The binder covered a broad patch of a NarL/FixJ family DNA-binding response regulator from Myceligenerans, a surface of helices and loops where nonpolar side chains lay among several arginines. The starting design was a 66-residue minibinder with two helices. All structures and effects on binding here were predicted, not measured.

Target: MEAVRSLADTPVVPQSLAIRPVREPAVRQERAIEVGLEGECPIIKSGLHQVLREHGITVTGSRRPGRGGVVVLVHRGDEALRDIRGYVEAGCVVLAAQPGPTSGFEVSALVAGYHGVIDCQGPSSEIAVSIRAALTGRVVLSEAVARRLAGRARSDQGPGDLTEAEARWLVGLARGTSVVDLATAEAYSERAMYRRLSDLYRKMGVRTRGEAIAVASRHGLI

Starting binder: DEEDLREMKERFKRFAESMMEIFKEFAPEMTEEQKEFFMKVMKHSFEFWAKAIKRMREQLEREKRR

Computed backbone of the complex, before any changes:
Amino acid sequence: MEAVRSLADTPVVPQSLAIRPVREPAVRQERAIEVGLEGECPIIKSGLHQVLREHGITVTGSRRPGRGGVVVLVHRGDEALRDIRGYVEAGCVVLAAQPGPTSGFEVSALVAGYHGVIDCQGPSSEIAVSIRAALTGRVVLSEAVARRLAGRARSDQGPGDLTEAEARWLVGLARGTSVVDLATAEAYSERAMYRRLSDLYRKMGVRTRGEAIAVASRHGLI
Amino acid sequence: DEEDLREMKERFKRFAESMMEIFKEFAPEMTEEQKEFFMKVMKHSFEFWAKAIKRMREQLEREKRR
């Protein structure tokens, strides 16, 4: 099941963002490079631990890694980014791990000093590559964020990421349809419609109606 | 300690280089809006790191006075 999905889900990613040949810098330090898994999500941590073990990456168990190590902070799907100042001041690099992170979450993580975000539900090989990149100090970007920053969204992926209902809502918003009228047309309460639009904006990596319309216009959705 | 500060500076250097490499590689394909967004992300990320390094340096200076 997973093998078939991984082949069908192989995305087009710019070589410089997804997989980068990194020469090991000349390092005077003999310090072991360690990966710690932290957070209160034991099932996710167990899965990540297994992935790392299968790819030959050592995990420190329950203790924080030492100076120069990588900490992977596991977040629940509804959890806000944690403050990482203590880890950074201890000489660690921090990645967030979350199931199905939005591009907005990933951008927020970079702004907050994380080296990137891992999708816990992503391919095992991509998780391992991301952690190895962080161990060498490189920024880790998801495919979604990389596409947004690379100046191109593939048109077949843009429309394919939205449901028919979501595309219909964007068209309505762009034409000036009120949220009240959208709710009526979709048979939702106003509260339910606002919640669904909020989810749509988050999925698109934007925060406002105006931004959503601009992104949709740029990608030919309207 | 002094080794922690040195490691933080090295990590920031690698982080900044990585962000700049990505920007340079994709800038020709970016709109002006996309360039502005990328630069805003870098600015805020670099400010986080600069503040963390400054705090560590100030703490070490206080400890040296004891």

## Candidate 1: positions 8 and 37

With Met8His and Phe37Trp, computed binding went down. Met8, in the binder's first helix, had rested on target Val88 and Glu89, and Phe37, in the second, on target Arg148 and Leu149. No reliable pose emerged, so the new contacts were unknown. Histidine may have been too polar or tryptophan too bulky, and the starting design remained the baseline.

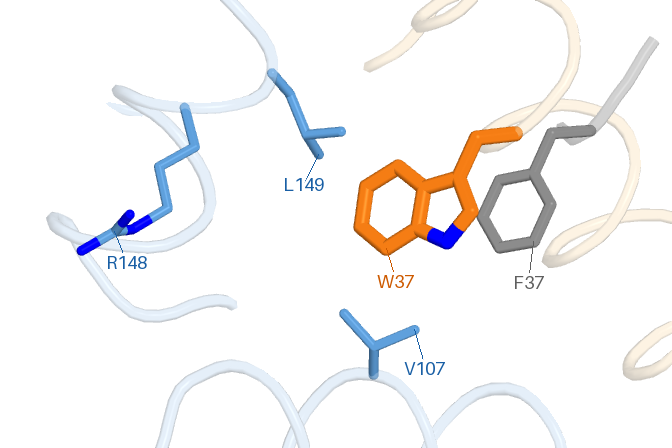
Phe37Trp near target Val107, Arg148 and Leu149, with the old side chain gray, the new one orange and target residues blue. Here and below, any dashes link polar atoms that lie close in one sampled model; only those that persist from model to model count as bonds in the text.

## Candidate 2: positions 15 and 34

Phe15Glu with Gln34Asp was predicted to bind far worse. Phe15, in the first helix, had lain against target His115 and Val139, while Gln34, in the second, met target Gly151. The variant could not be placed with confidence. Putting a carboxylate where an aromatic ring had covered a valine was probably costly, although Asp34 could have contributed.

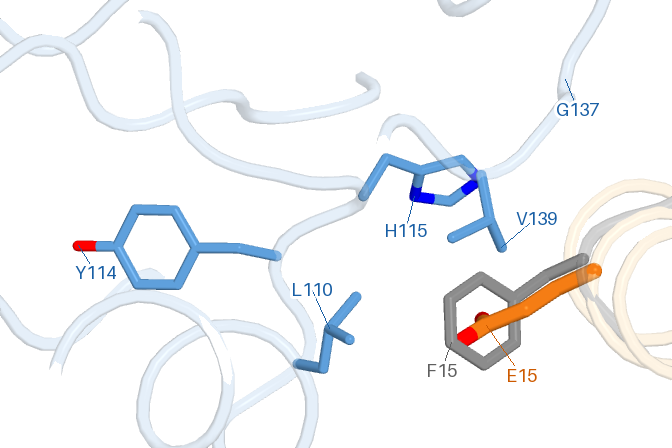
Phe15Glu laid onto the earlier pose, near target Leu110, His115 and Val139.

## Candidate 3: positions 21 and 29

Glu21Pro and Glu29Arg came out far behind in the prediction. Binder Glu21 had formed a salt bridge with target Arg138, whereas Glu29, in the loop between the helices, had no stable partner. The pose became uncertain. Proline removed the charge and lacks the amide hydrogen a helix needs, making it the likelier cause.

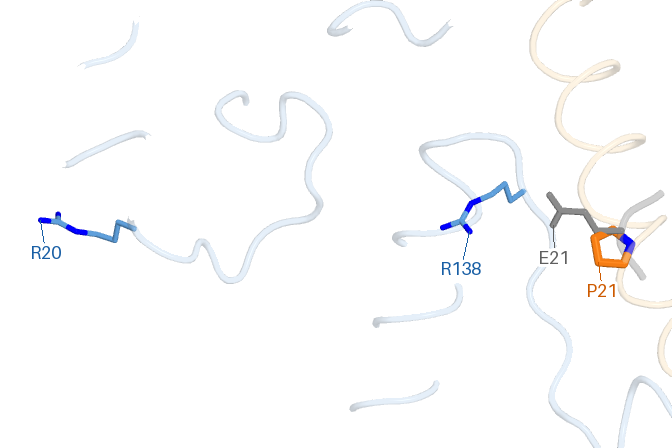
Glu21Pro beside target Arg20 and Arg138.

## Candidate 4: positions 11 and 22

The calculation disfavored Arg11Glu with Ile22Val, both in the first helix. Arg11 had hydrogen-bonded to the backbone of target Gly68 and lain along Val93, and Ile22 had touched target Leu17, Val139 and Leu141. No dependable pose resulted. Glutamate cannot donate that hydrogen bond and valine offers less nonpolar surface, so either could have hurt.

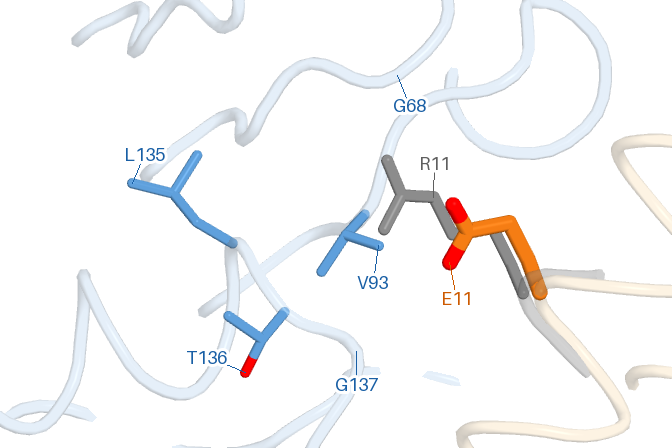
Arg11Glu laid onto the earlier pose, near target Gly68, Val93 and Gly137.

## Candidate 5: positions 34 and 44

Gln34Asn and His44Lys, both in the second helix, made computed binding go up. The shorter Asn34 only grazed target residues 149 to 151, and Lys44 kept the histidine's contact with target Val111. The binder shifted, bringing its Phe15 onto target Leu110 and its Val41 onto target Val107. This extra nonpolar packing may have explained the gain, though neither change was isolated. The candidate became the baseline.

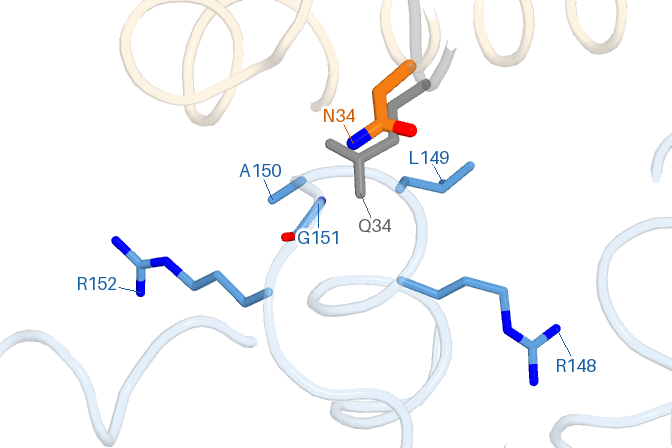
Gln34Asn beside target Leu149, Ala150 and Gly151.

## Candidate 6: positions 14 and 25

Arg14Tyr with Glu25Asn, in the first helix, ranked higher and was carried forward. Tyrosine lay on target Gly137 as arginine had, and residue 25 lost a faint contact with target Ile19. As the pose moved, binder Asn34 settled onto target Ala150 and Gly151, but Val41 left target Val107 and Ser45 lost its hydrogen bond to the target's Leu110 backbone. These exchanges did not clearly account for the improvement.

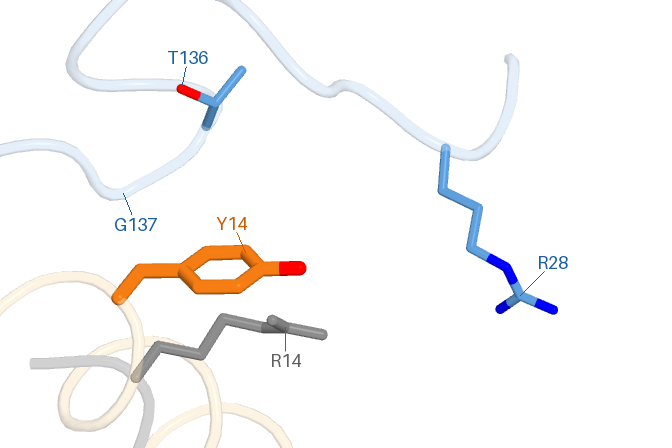
Arg14Tyr near target Arg28, Thr136 and Gly137.

## Candidate 7: positions 14 and 15

Computed binding fell sharply with Tyr14Arg and Phe15Thr. Arg14 only brushed target Thr136 and Gly137. Thr15 still touched target Val139 and hydrogen-bonded to His115 and the Gly137 backbone, but the ring's packing against Leu110 and His115 was gone. Binder Glu7 and Ser18 also lost packing, against target Gly91 and Arg138 respectively. The new polar bonds apparently could not replace a large nonpolar surface.

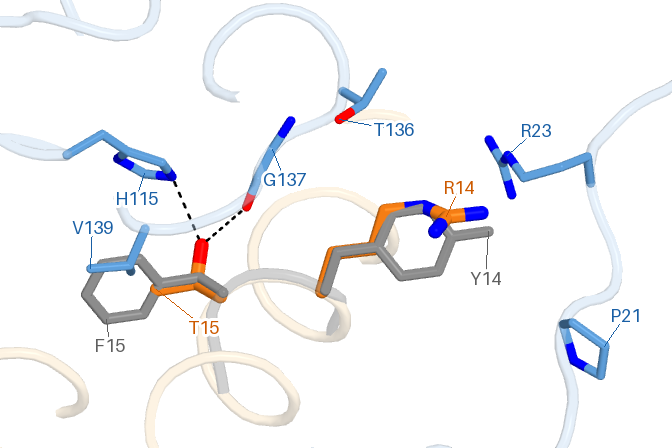
Phe15Thr and Tyr14Arg, with the old binder laid onto the new pose, near target His115, Thr136, Gly137 and Val139.

## Candidate 8: positions 22 and 29

Ile22Met with Glu29Leu was strongly disfavored by the calculation. Met22 kept isoleucine's contacts with target Val139 and Leu141 and added Ile19, while the loop residue traded a glancing contact with target Arg152 for one with Ala150. Binder Ser45 even regained its hydrogen bond. The contacts left the drop unexplained, though flexible methionine may have fitted less well than isoleucine.

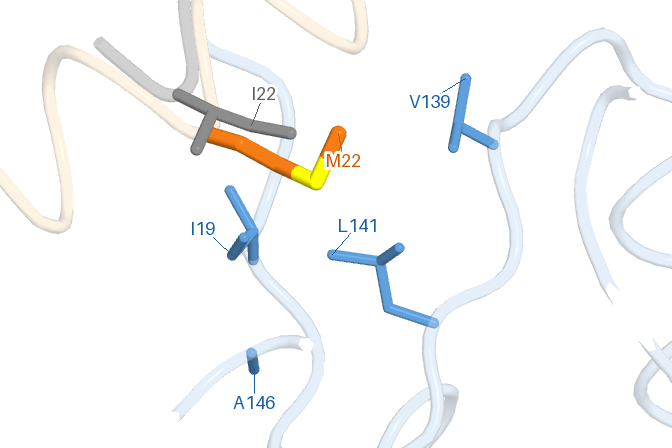
Ile22Met among target Ile19, Val139, Leu141 and Ala146.

## Candidate 9: positions 14 and 29

Tyr14Arg with Glu29Tyr came out ahead in the prediction and became the baseline. In a shifted pose, the restored arginine kept the contact with target Gly137 and added a hydrogen bond to the Thr136 backbone, despite approaching the like charge of Arg138. Tyr29 moved to the fringe of target Ala150, where glutamate had skimmed Arg152. The new bond may have helped, but the credit could not be divided. Since Tyr14Arg was tolerated here, Phe15Thr looked the likelier problem in candidate 7.

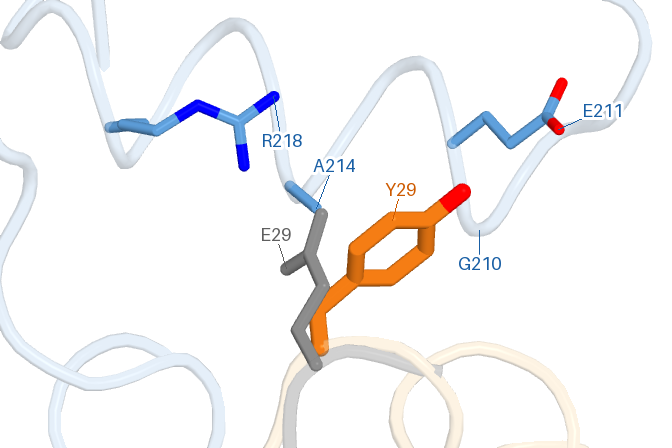
Glu29Tyr, with the old binder laid onto the new pose, near target Gly210, Glu211, Ala214 and Arg218.

## Candidate 10: positions 45 and 51

Ser45His and Lys51Glu, in the second helix, were predicted to bind worse. Serine had scarcely reached target Leu110 and Val111, whereas histidine hydrogen-bonded to the Leu110 backbone and met Gly113. Residue 51 had no lasting target contact in either form. The binder moved, gaining several contacts while its Glu7 left target Gly91. The larger histidine may have displaced the helix, but the cause was unclear.

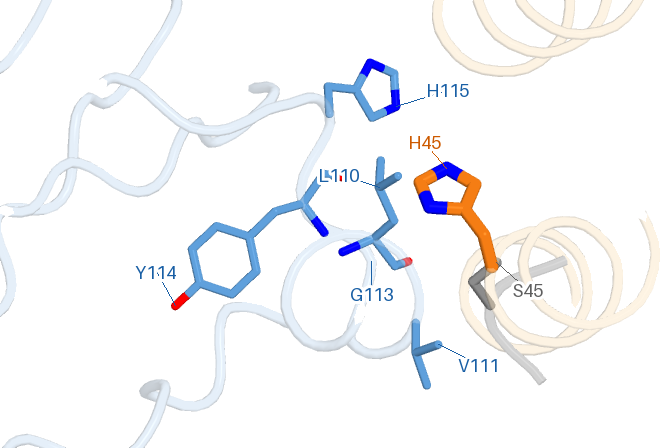
Ser45His beside target Leu110, Val111 and Gly113.

## Candidate 11: positions 15 and 49

Phe15Thr with Trp49Gln ranked far lower. The two rings had converged on target His115 from opposite binder helices, with Phe15 also covering Val139 and Trp49 covering Val88. No trustworthy pose remained. Two smaller polar residues presumably stripped much of the packing from the middle of the interface.

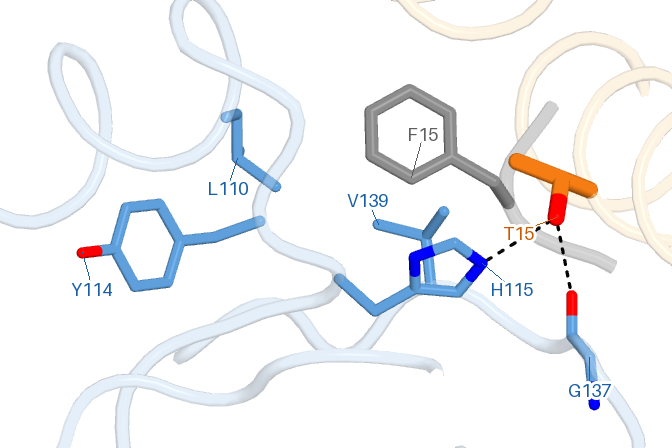
Phe15Thr near target Leu110, His115 and Val139.

## Candidate 12: positions 17 and 46

Glu17Lys and Phe46Leu sent computed binding steeply down. Neither position, one in each helix, touched the target consistently before or after. The pose nevertheless shifted, and binder Glu21 lost its salt bridge to target Arg138 while Ser45 recovered its hydrogen bond. The effect was probably indirect: Lys17 might have competed for Glu21 one turn away, or Phe46 might have supported the binder's fold.

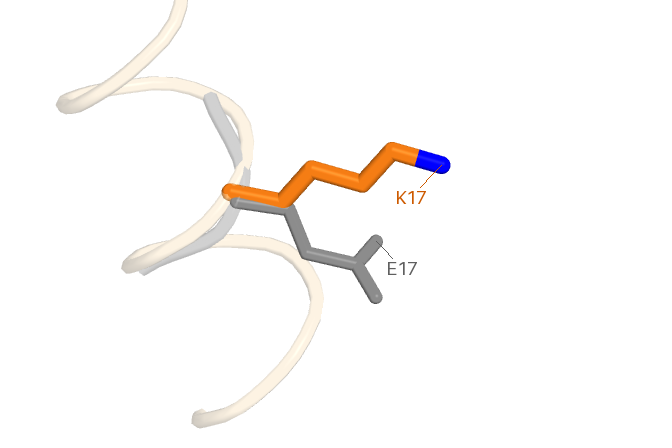
Glu17Lys, with the old binder laid onto the new pose and no target residue close enough to draw.

## Candidate 13: positions 45 and 49

The prediction put Ser45His with Trp49Gln far behind. His45 again reached target Leu110 and Gly113. Gln49 hydrogen-bonded to the Gly113 backbone but gave up tryptophan's packing on Val88 and His115. Despite gains elsewhere, binder Glu7 lost packing on target Arg67 and Gly91, and Met8 left target Glu89. The fall exceeded that of candidate 10, which shared His45, pointing toward the missing tryptophan.

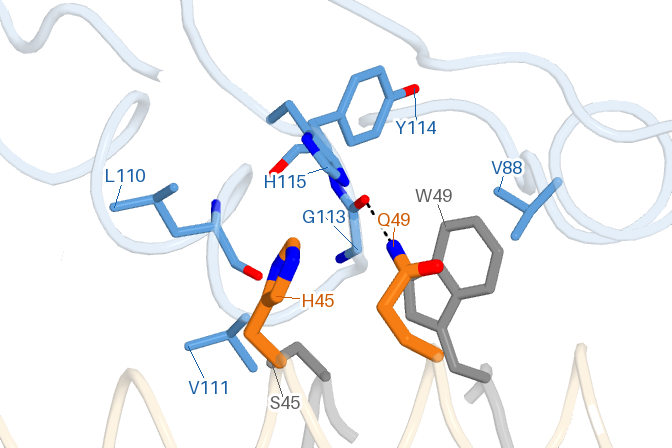
Ser45His and Trp49Gln near target Val88, Leu110, Gly113 and His115.

## Candidate 14: positions 34 and 46

Asn34Gln with Phe46Glu was predicted to bind much worse. Gln34 lay against target Ala150 and Ala153, where asparagine had only skirted Leu149 and Gly151, and residue 46 still made no regular target contact. Direct contacts did not explain the loss. A second poor result without Phe46 suggested a role within the binder, though Gln34 could have shared the blame.

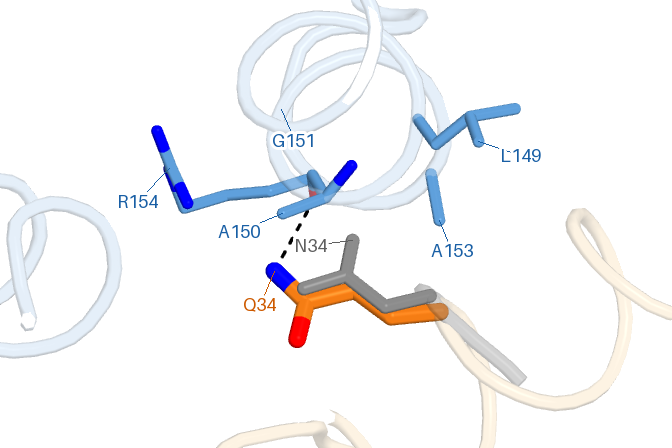
Asn34Gln, with the old binder laid onto the new pose, near target Leu149, Ala150, Gly151 and Ala153.

## Candidate 15: positions 14 and 46

With Arg14Leu and Phe46Pro, the design ranked far lower, and no convincing pose was found. Leucine could not reproduce arginine's side-chain hydrogen bond to target Thr136. Tyrosine had been acceptable without that bond, however, so proline disrupting the second helix seemed the larger liability.

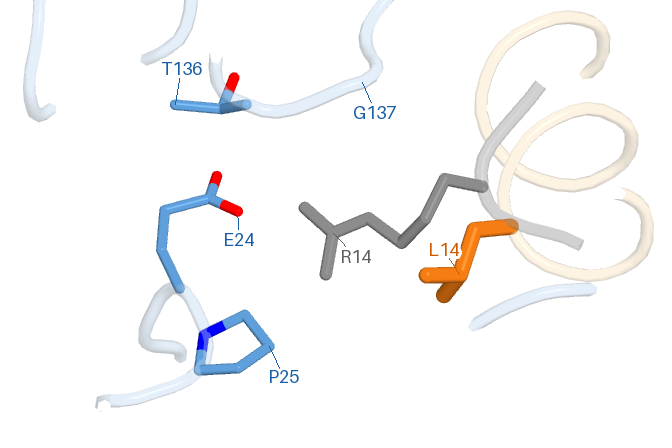
Arg14Leu laid onto the earlier pose, near target Glu24, Pro25, Thr136 and Gly137.

## Candidate 16: positions 14 and 15

Arg14Thr with Phe15Tyr came out behind in the prediction. Thr14 still touched target Gly137 but lost the bond to Thr136, and Tyr15 preserved the packing on His115 and Val139. Keeping the ring may have limited the damage, with the remaining cost due to the lost bond or the added hydroxyl.

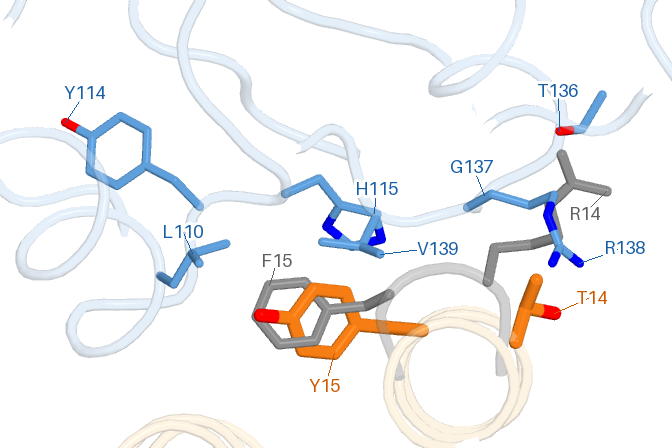
Phe15Tyr and Arg14Thr near target His115, Thr136, Gly137 and Val139.

## What the predictions favored

Candidate 9 was the best design overall, with a confidently modelled interface and far better predicted binding than the start. It carried Glu25Asn, Glu29Tyr, Gln34Asn and His44Lys, with position 14 back at arginine.

Final binder: DEEDLREMKERFKRFAESMMEIFKNFAPYMTEENKEFFMKVMKKSFEFWAKAIKRMREQLEREKRR

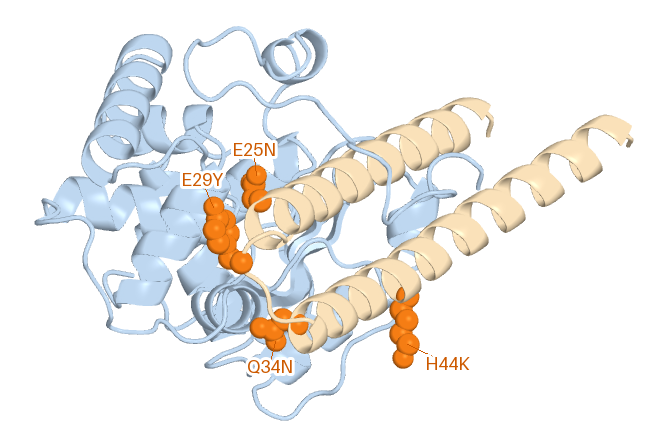
The final complex, with the target pale blue, the binder pale orange and side chains that differ from the start as orange spheres.

The predictions favored large nonpolar side chains at the center: binder Phe15 and Trp49 around target His115, Phe48 and Met8 by Val88, Met19 and Ile22 on Val139, and Phe37 and Phe38 on Leu149. At the edges, binder Asp1, Glu3 and Asp4 paired with target Arg67, and Glu21 with Arg138, while Arg14 reached the Thr136 backbone. Several of these positions were never varied, and changes always came in pairs, so individual assignments remained inferences.

The gains came with changes at the rim that left the aromatic center intact. The calculation disfavored candidates that put small polar or charged residues at 15 or 49, introduced helical prolines, or replaced Ile22 or Phe46, even though Phe46 made no sustained contact with the target. Extra hydrogen bonds did not rescue predicted binding when the central rings were lost.